Nanobody design against a DUF4878 domain-containing protein

Target, the DUF4878 domain-containing protein from a Gammaproteobacteria bacterium: MKKTITLLMILVVSGLAYASNNPSDIIFNYYDALNIGDYKKAYSYLSQERKSVIKENEYVSFHEKAPYKEVYDQFIKYELIKEAILEDTAILELKTKIPAQSIILPIFYSASYMETDTPAGKEELSKFVKKRLKEIGKDVPILYVYGDIVVNMVKENGEWKLAKNKDPQ

Starting nanobody, numbered sequentially rather than by an antibody scheme: EVQLVESGGGLVQTGDSLRLSCAASGSTFGIMAMAWFRQAPGKQRELVARVTSDGDTDYADFAKVRFTISRDTAKQTVYLQMSSLRPEDTAVYYCAVMTFNDAYWGQGTQVTVSS

Every structure and binding outcome here is predicted by computation, not measured.

1. The first change is Phe29→Ser in the binder's CDR1, where the phenylalanine has no consistent contact with the target. The Ser29 form is predicted to perform far better than the starting design and becomes the baseline. Serine makes no lasting contact either. Elsewhere, binder Asp102 gains a hydrogen bond to the backbone of target Asn165, binder Ala103 settles against target Lys164, and binder Arg45 no longer sits near that lysine's like charge. The benefit appears indirect, perhaps through how the loops settle.

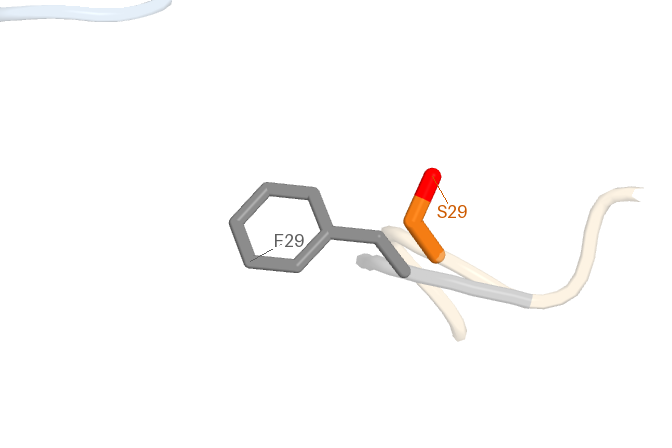
Phe29→Ser, with the old side chain gray and the new one orange; target residues, blue in other close-ups, are too distant to be drawn. Each close-up shows one of several predicted models, with close polar atoms joined by dashes; the text follows the consensus of the predictions, so the two can differ.

2. Ser53→Tyr alters a CDR2 residue that rests against target Phe62. Predicted binding is sharply down versus the baseline, so Ser53 stays. The tyrosine still meets Phe62, and binder Gln107 picks up target Gln169, but binder Thr52 and Asp54 both lose Phe62, and binder Ala103 loses target Lys164. The large ring probably crowds its neighbors off the target helix.

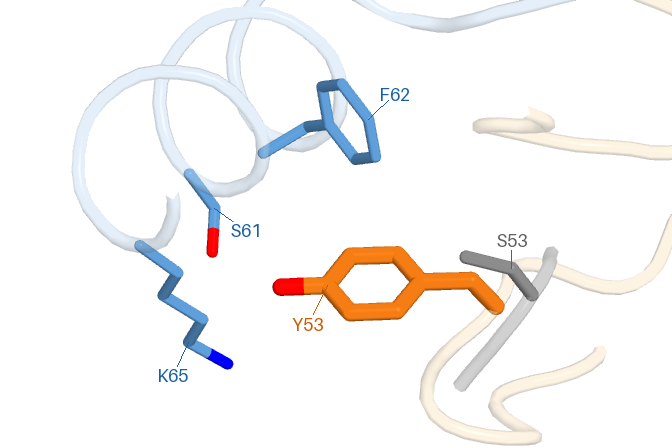
Ser53→Tyr beside target Ser61, Phe62 and Lys65.

3. Arg50→Gln replaces a binder CDR2 arginine that only grazes target Lys51 through Lys55 and Glu58. The variant's computed affinity comes out far behind the baseline, and the change is dropped. It has no reliable modelled pose from which to read contacts. Glutamine is shorter and uncharged, so the loss may reflect a need for reach, or for positive charge near Glu58.

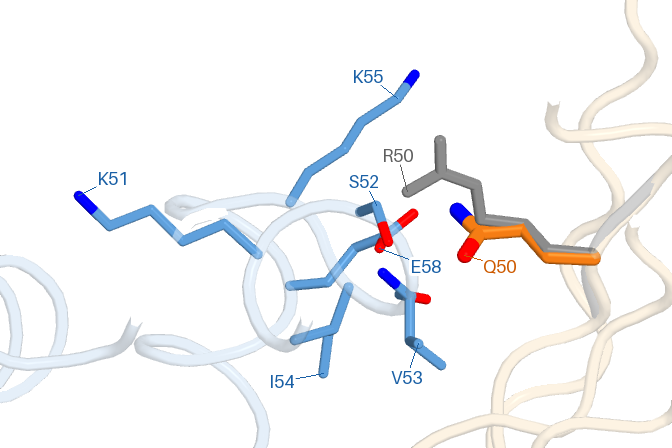
Binder Arg50→Gln, laid onto the earlier design's pose, with target Lys51 through Lys55 and Glu58.

4. Ala96→Glu is made at the start of CDR3, where the alanine lightly brushes target Val53. The predicted outcome is a steep decline in binding, and Ala96 is kept. The variant cannot be placed on the target with confidence. A carboxylate is costly to bury beside a valine, and the longer side chain may not fit.

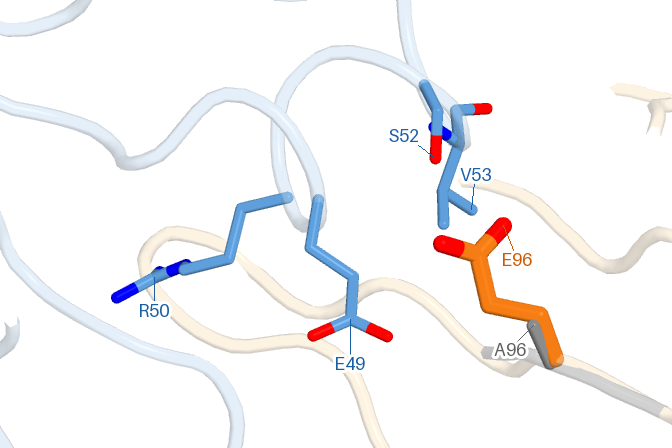
Ala96→Glu, laid onto the earlier design's pose, with target Glu49, Arg50, Ser52 and Val53.

5. Ala103→Leu changes a CDR3 residue that lies against target Arg50 and Lys164 and shares a backbone-to-backbone hydrogen bond with target Asn165. Of the baseline and the variant, the better predicted binder is the variant, so Leu103 is carried forward with Ser29. Leucine keeps both packing partners and adds target Glu49 and Val53, while binder Asp102 gains a salt bridge to target Arg50. These gains seem to outweigh losing the backbone bond, the salt bridge from binder Arg45 to target Glu49, and binder Met98's contact with target Tyr59.

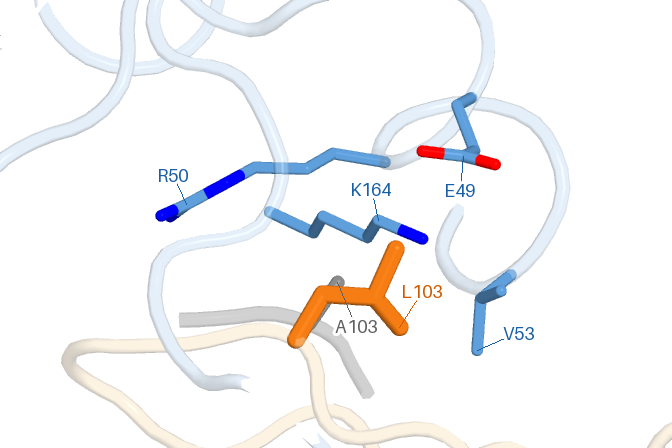
Ala103→Leu among target Glu49, Arg50, Val53 and Lys164.

6. Met32→Gln swaps out a CDR1 methionine nestled among target Ile54, Tyr59, Phe62 and His63. In the prediction, the Gln32 form performs far worse than the baseline, and Met32 remains. No dependable pose emerges. The two side chains are similar in size, so the likelier problem is a polar amide in a largely hydrophobic, aromatic patch.

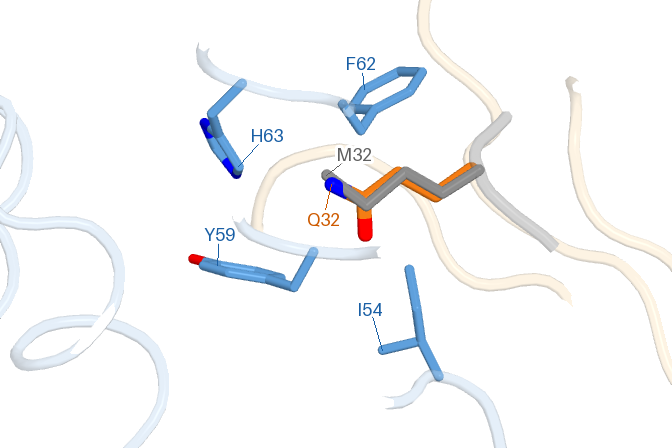
Met32→Gln with target Ile54, Tyr59, Phe62 and His63.

7. Tyr104→His falls at the end of CDR3, where the baseline's tyrosine has no persistent target contact. Modelled binding is down versus the baseline, which stands. Histidine finds no stable partner either, and over in CDR2, binder Thr52 and Asp54 lose target Phe62. A small shift of the whole binder is possible, but the contacts at position 104 do not explain the result.

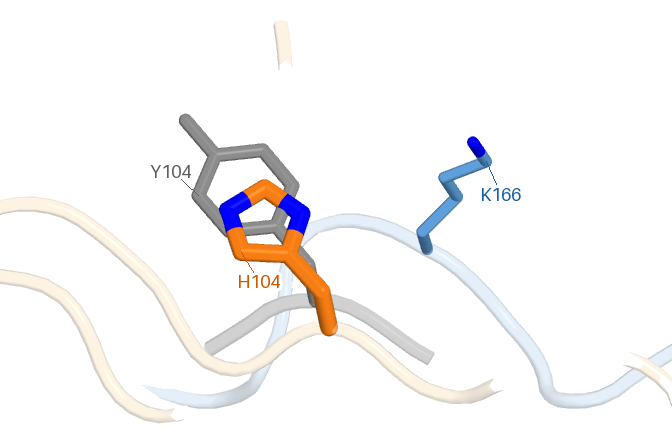
Tyr104→His near target Lys166.

8. Tyr104→Trp puts a larger ring in place of the same unengaged tyrosine. The variant's predicted affinity comes out behind the baseline, so Tyr104 is retained. Tryptophan does reach target Asn165, yet binder Thr52 and Asp54 again come away from target Phe62. That shared loss suggests that both replacements disturb how CDR2 sits, and that the new local contact does not compensate.

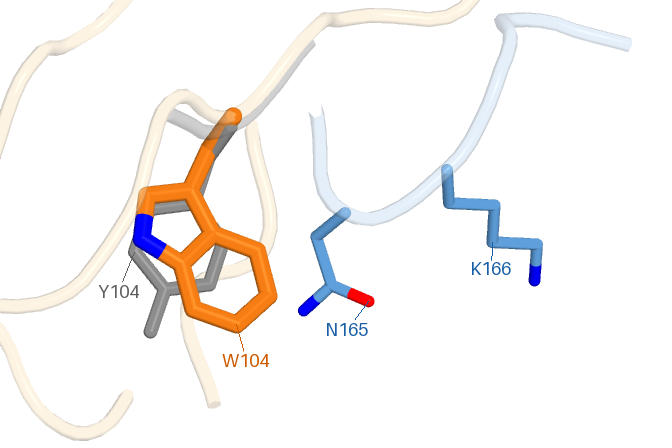
Tyr104→Trp near target Asn165 and Lys166.

9. This step makes two CDR3 changes, Phe100→Trp and Leu103→Asn. Phe100 contacts target Phe62, His63, Ala66 and Lys69, while Leu103 contacts target Glu49, Arg50, Val53 and Lys164. The computed outcome is a large decline in binding, and neither change is kept. The pose is too uncertain to interpret. Extra bulk at 100 or polarity at 103 could be responsible, and this step cannot separate them.

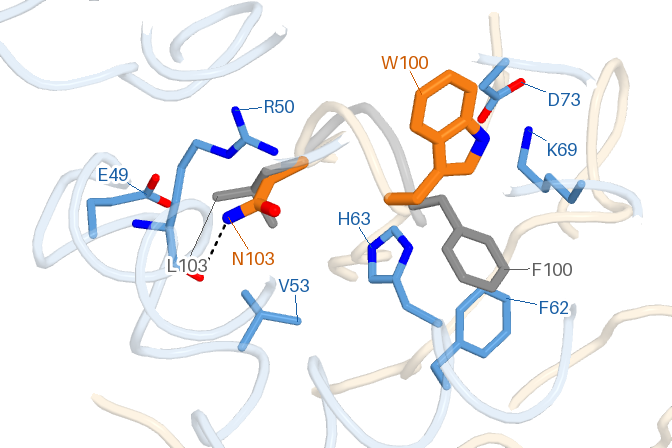
Phe100→Trp and Leu103→Asn with target Glu49, Arg50, Val53, Phe62, His63, Lys69 and Asp73.

10. Thr52→Asn alters a CDR2 threonine that leans on target Glu58 and Phe62. Of the two designs, the baseline is expected to bind better, so Thr52 stays. Asparagine remains against Glu58 and adds a hydrogen bond to it, but neither it nor binder Asp54 now touches Phe62. Threonine's methyl group probably suits that ring, and covering the ring seems worth more than the new bond.

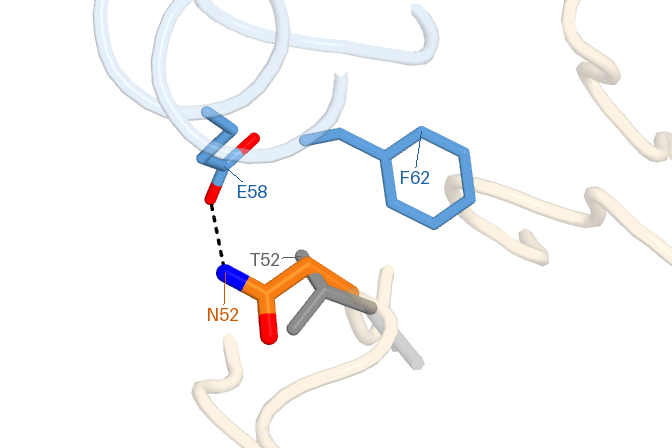
Thr52→Asn with target Glu58 and Phe62.

11. Asn101→Ser shortens a CDR3 residue whose backbone hydrogen-bonds to target Arg50. The Ser101 form is predicted to perform on a par with the baseline and is not adopted. Serine makes the same bond, which likely explains the tie, since a main-chain interaction can survive a change of side chain.

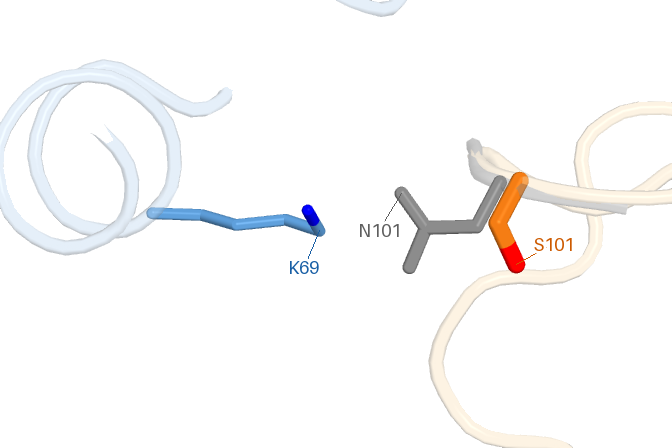
Asn101→Ser near target Lys69.

12. Asn101→Gln lengthens the same residue, again starting from its backbone bond to target Arg50. Computed binding is essentially flat versus the baseline, and Asn101 is left in place. The bond persists with glutamine too. With both shorter and longer polar residues tolerated, the side chain here appears to contribute little.

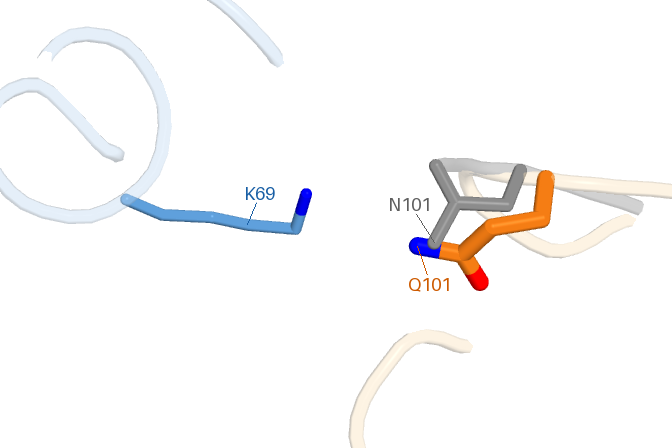
Asn101→Gln near target Lys69.

13. Arg50→Glu reverses a charge in the binder's CDR2. In the current baseline, this arginine hydrogen-bonds to the backbone of target Val53, lies against Val53 and the like-charged Lys55, and forms a salt bridge with target Glu58. The variant's modelled affinity comes out far behind, and the arginine is kept. The binder adopts a different pose, with Glu50 against target Phe62 and Lys65. Repulsion from Glu58 may contribute, but neutral glutamine also fares badly, so losing arginine's reach and positive charge is the likelier common cause.

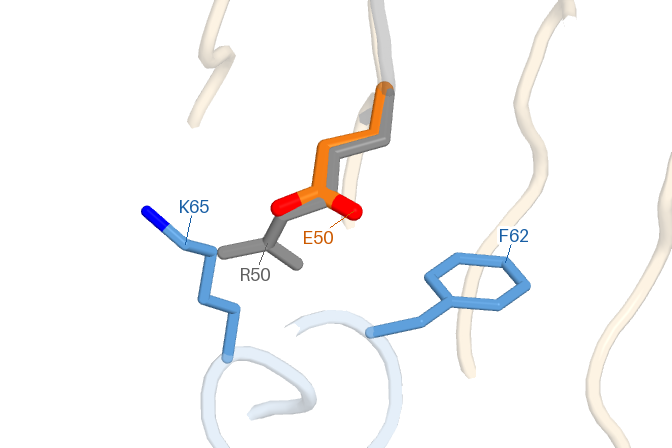
Binder Arg50→Glu, with the old binder laid onto the new pose, beside target Phe62 and Lys65.

14. Leu103→Asn is now made alone, replacing the leucine that touches target Glu49, Arg50, Val53 and Lys164. The outcome for predicted binding is a large decline, leaving the baseline as it is. There is again no trustworthy pose. An amide probably suits neither Val53 nor the hydrocarbon stems of the surrounding charged residues. This change is enough to account for step 9, so the effect of Trp100 remains unknown.

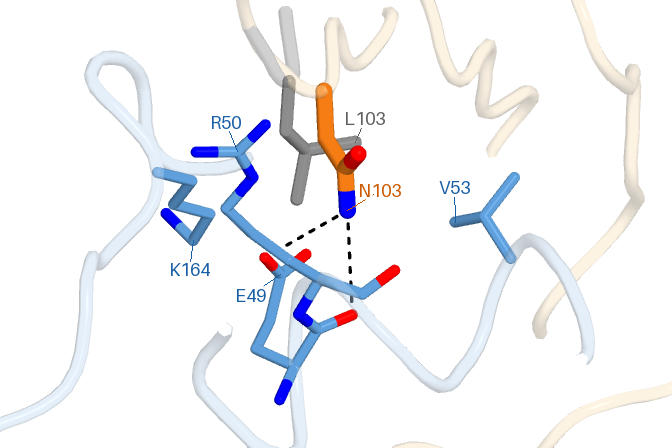
Leu103→Asn among target Glu49, Arg50, Val53 and Lys164.

15. Met98→Ala and Leu103→Ala trim CDR3 together. Met98 rests on target Arg50, Val53 and Ile54, and Leu103 on target Glu49, Arg50, Val53 and Lys164. Of the two designs, the better predicted binder is the variant, which becomes the baseline. Ala98 keeps Val53 and Ile54, while Ala103 keeps target Arg50 and recovers its backbone bond with target Asn165. Binder Arg45 regains its salt bridge to target Glu49 and binder Ala96 closes onto Val53, though binder Asp102 loses its salt bridge to target Arg50. With position 103 back to alanine, this design differs from that of step 1 only by Met98→Ala, so that change is favorable alongside Ala103. The smaller side chain may let the binder sit closer.

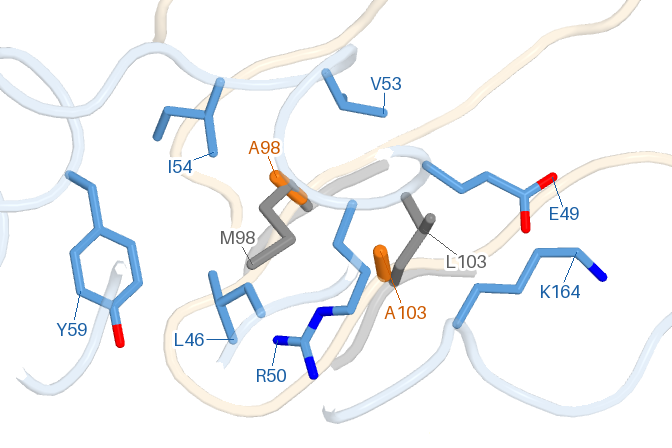
Met98→Ala and Leu103→Ala with target Leu46, Glu49, Arg50, Val53, Ile54, Tyr59 and Lys164.

16. Ala98→Gly removes the methyl group from a binder residue that meets target Val53 and Ile54. The Gly98 form is predicted to perform far worse than the baseline, so Ala98 stays. Its placement on the target is uncertain. Glycine may leave a gap against these hydrophobic residues, loosen CDR3, or both.

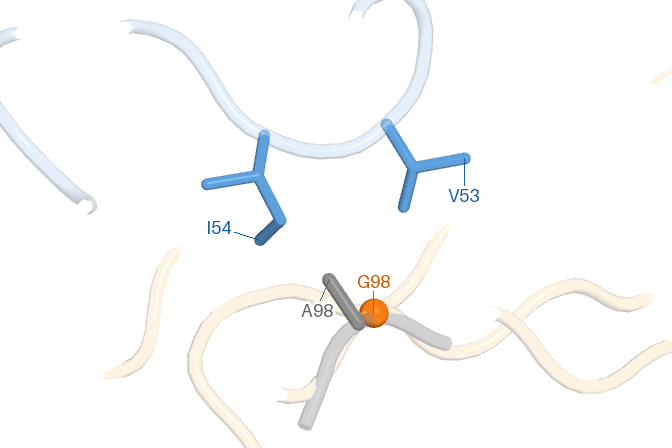
Ala98→Gly beside target Val53 and Ile54.

The best design overall comes from step 15. It carries Phe29→Ser and Met98→Ala, has a confidently modelled interface, and is predicted to bind far better than the starting nanobody.

Final sequence: EVQLVESGGGLVQTGDSLRLSCAASGSTSGIMAMAWFRQAPGKQRELVARVTSDGDTDYADFAKVRFTISRDTAKQTVYLQMSSLRPEDTAVYYCAVATFNDAYWGQGTQVTVSS

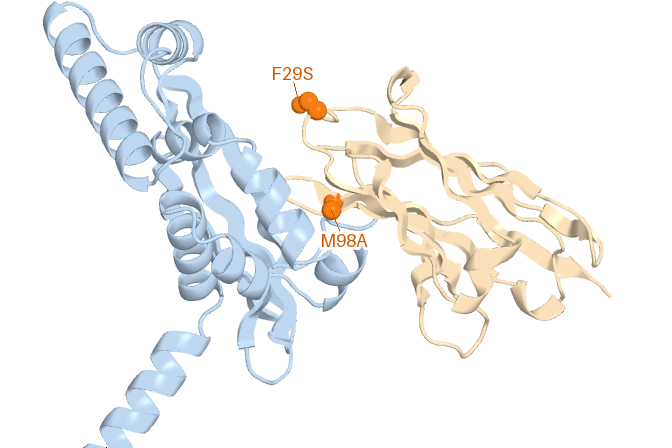
The whole final complex, with the target pale blue, the binder pale orange and the side chains that differ from the start as orange spheres.

For this target, the predictions favor a close, nonpolar fit over its Val53, Ile54 and Phe62. Binder Met32 and Phe100 cover the aromatic patch around target Phe62 and His63, while framework Phe37 and Trp105 meet target Val53. Alanine suits binder positions 96 and 98. At 103, leucine is preferred alongside Met98, while the best design pairs two alanines. Compact Thr52 and Ser53 appear to keep CDR2 against target Phe62.

Around this core, the predictions favor arginine at binder position 50, reaching the backbone of target Val53. The final model also pairs binder Arg45, Asp54 and Asp58 with target Glu49, Lys65 and Lys55, respectively, and hydrogen-bonds binder Asp102 and Ala103 to target Asn165, though no step isolates these interactions. On the binder, serine is strongly preferred to phenylalanine at 29 despite making no direct contact, tyrosine is preferred to histidine or tryptophan at 104, and 101 tolerates serine or glutamine. The changes to avoid are polar amides at 32 and 103, glutamate at 96, glycine at 98, asparagine at 52, a bulky ring at 53, and a neutral or acidic replacement for the arginine at 50.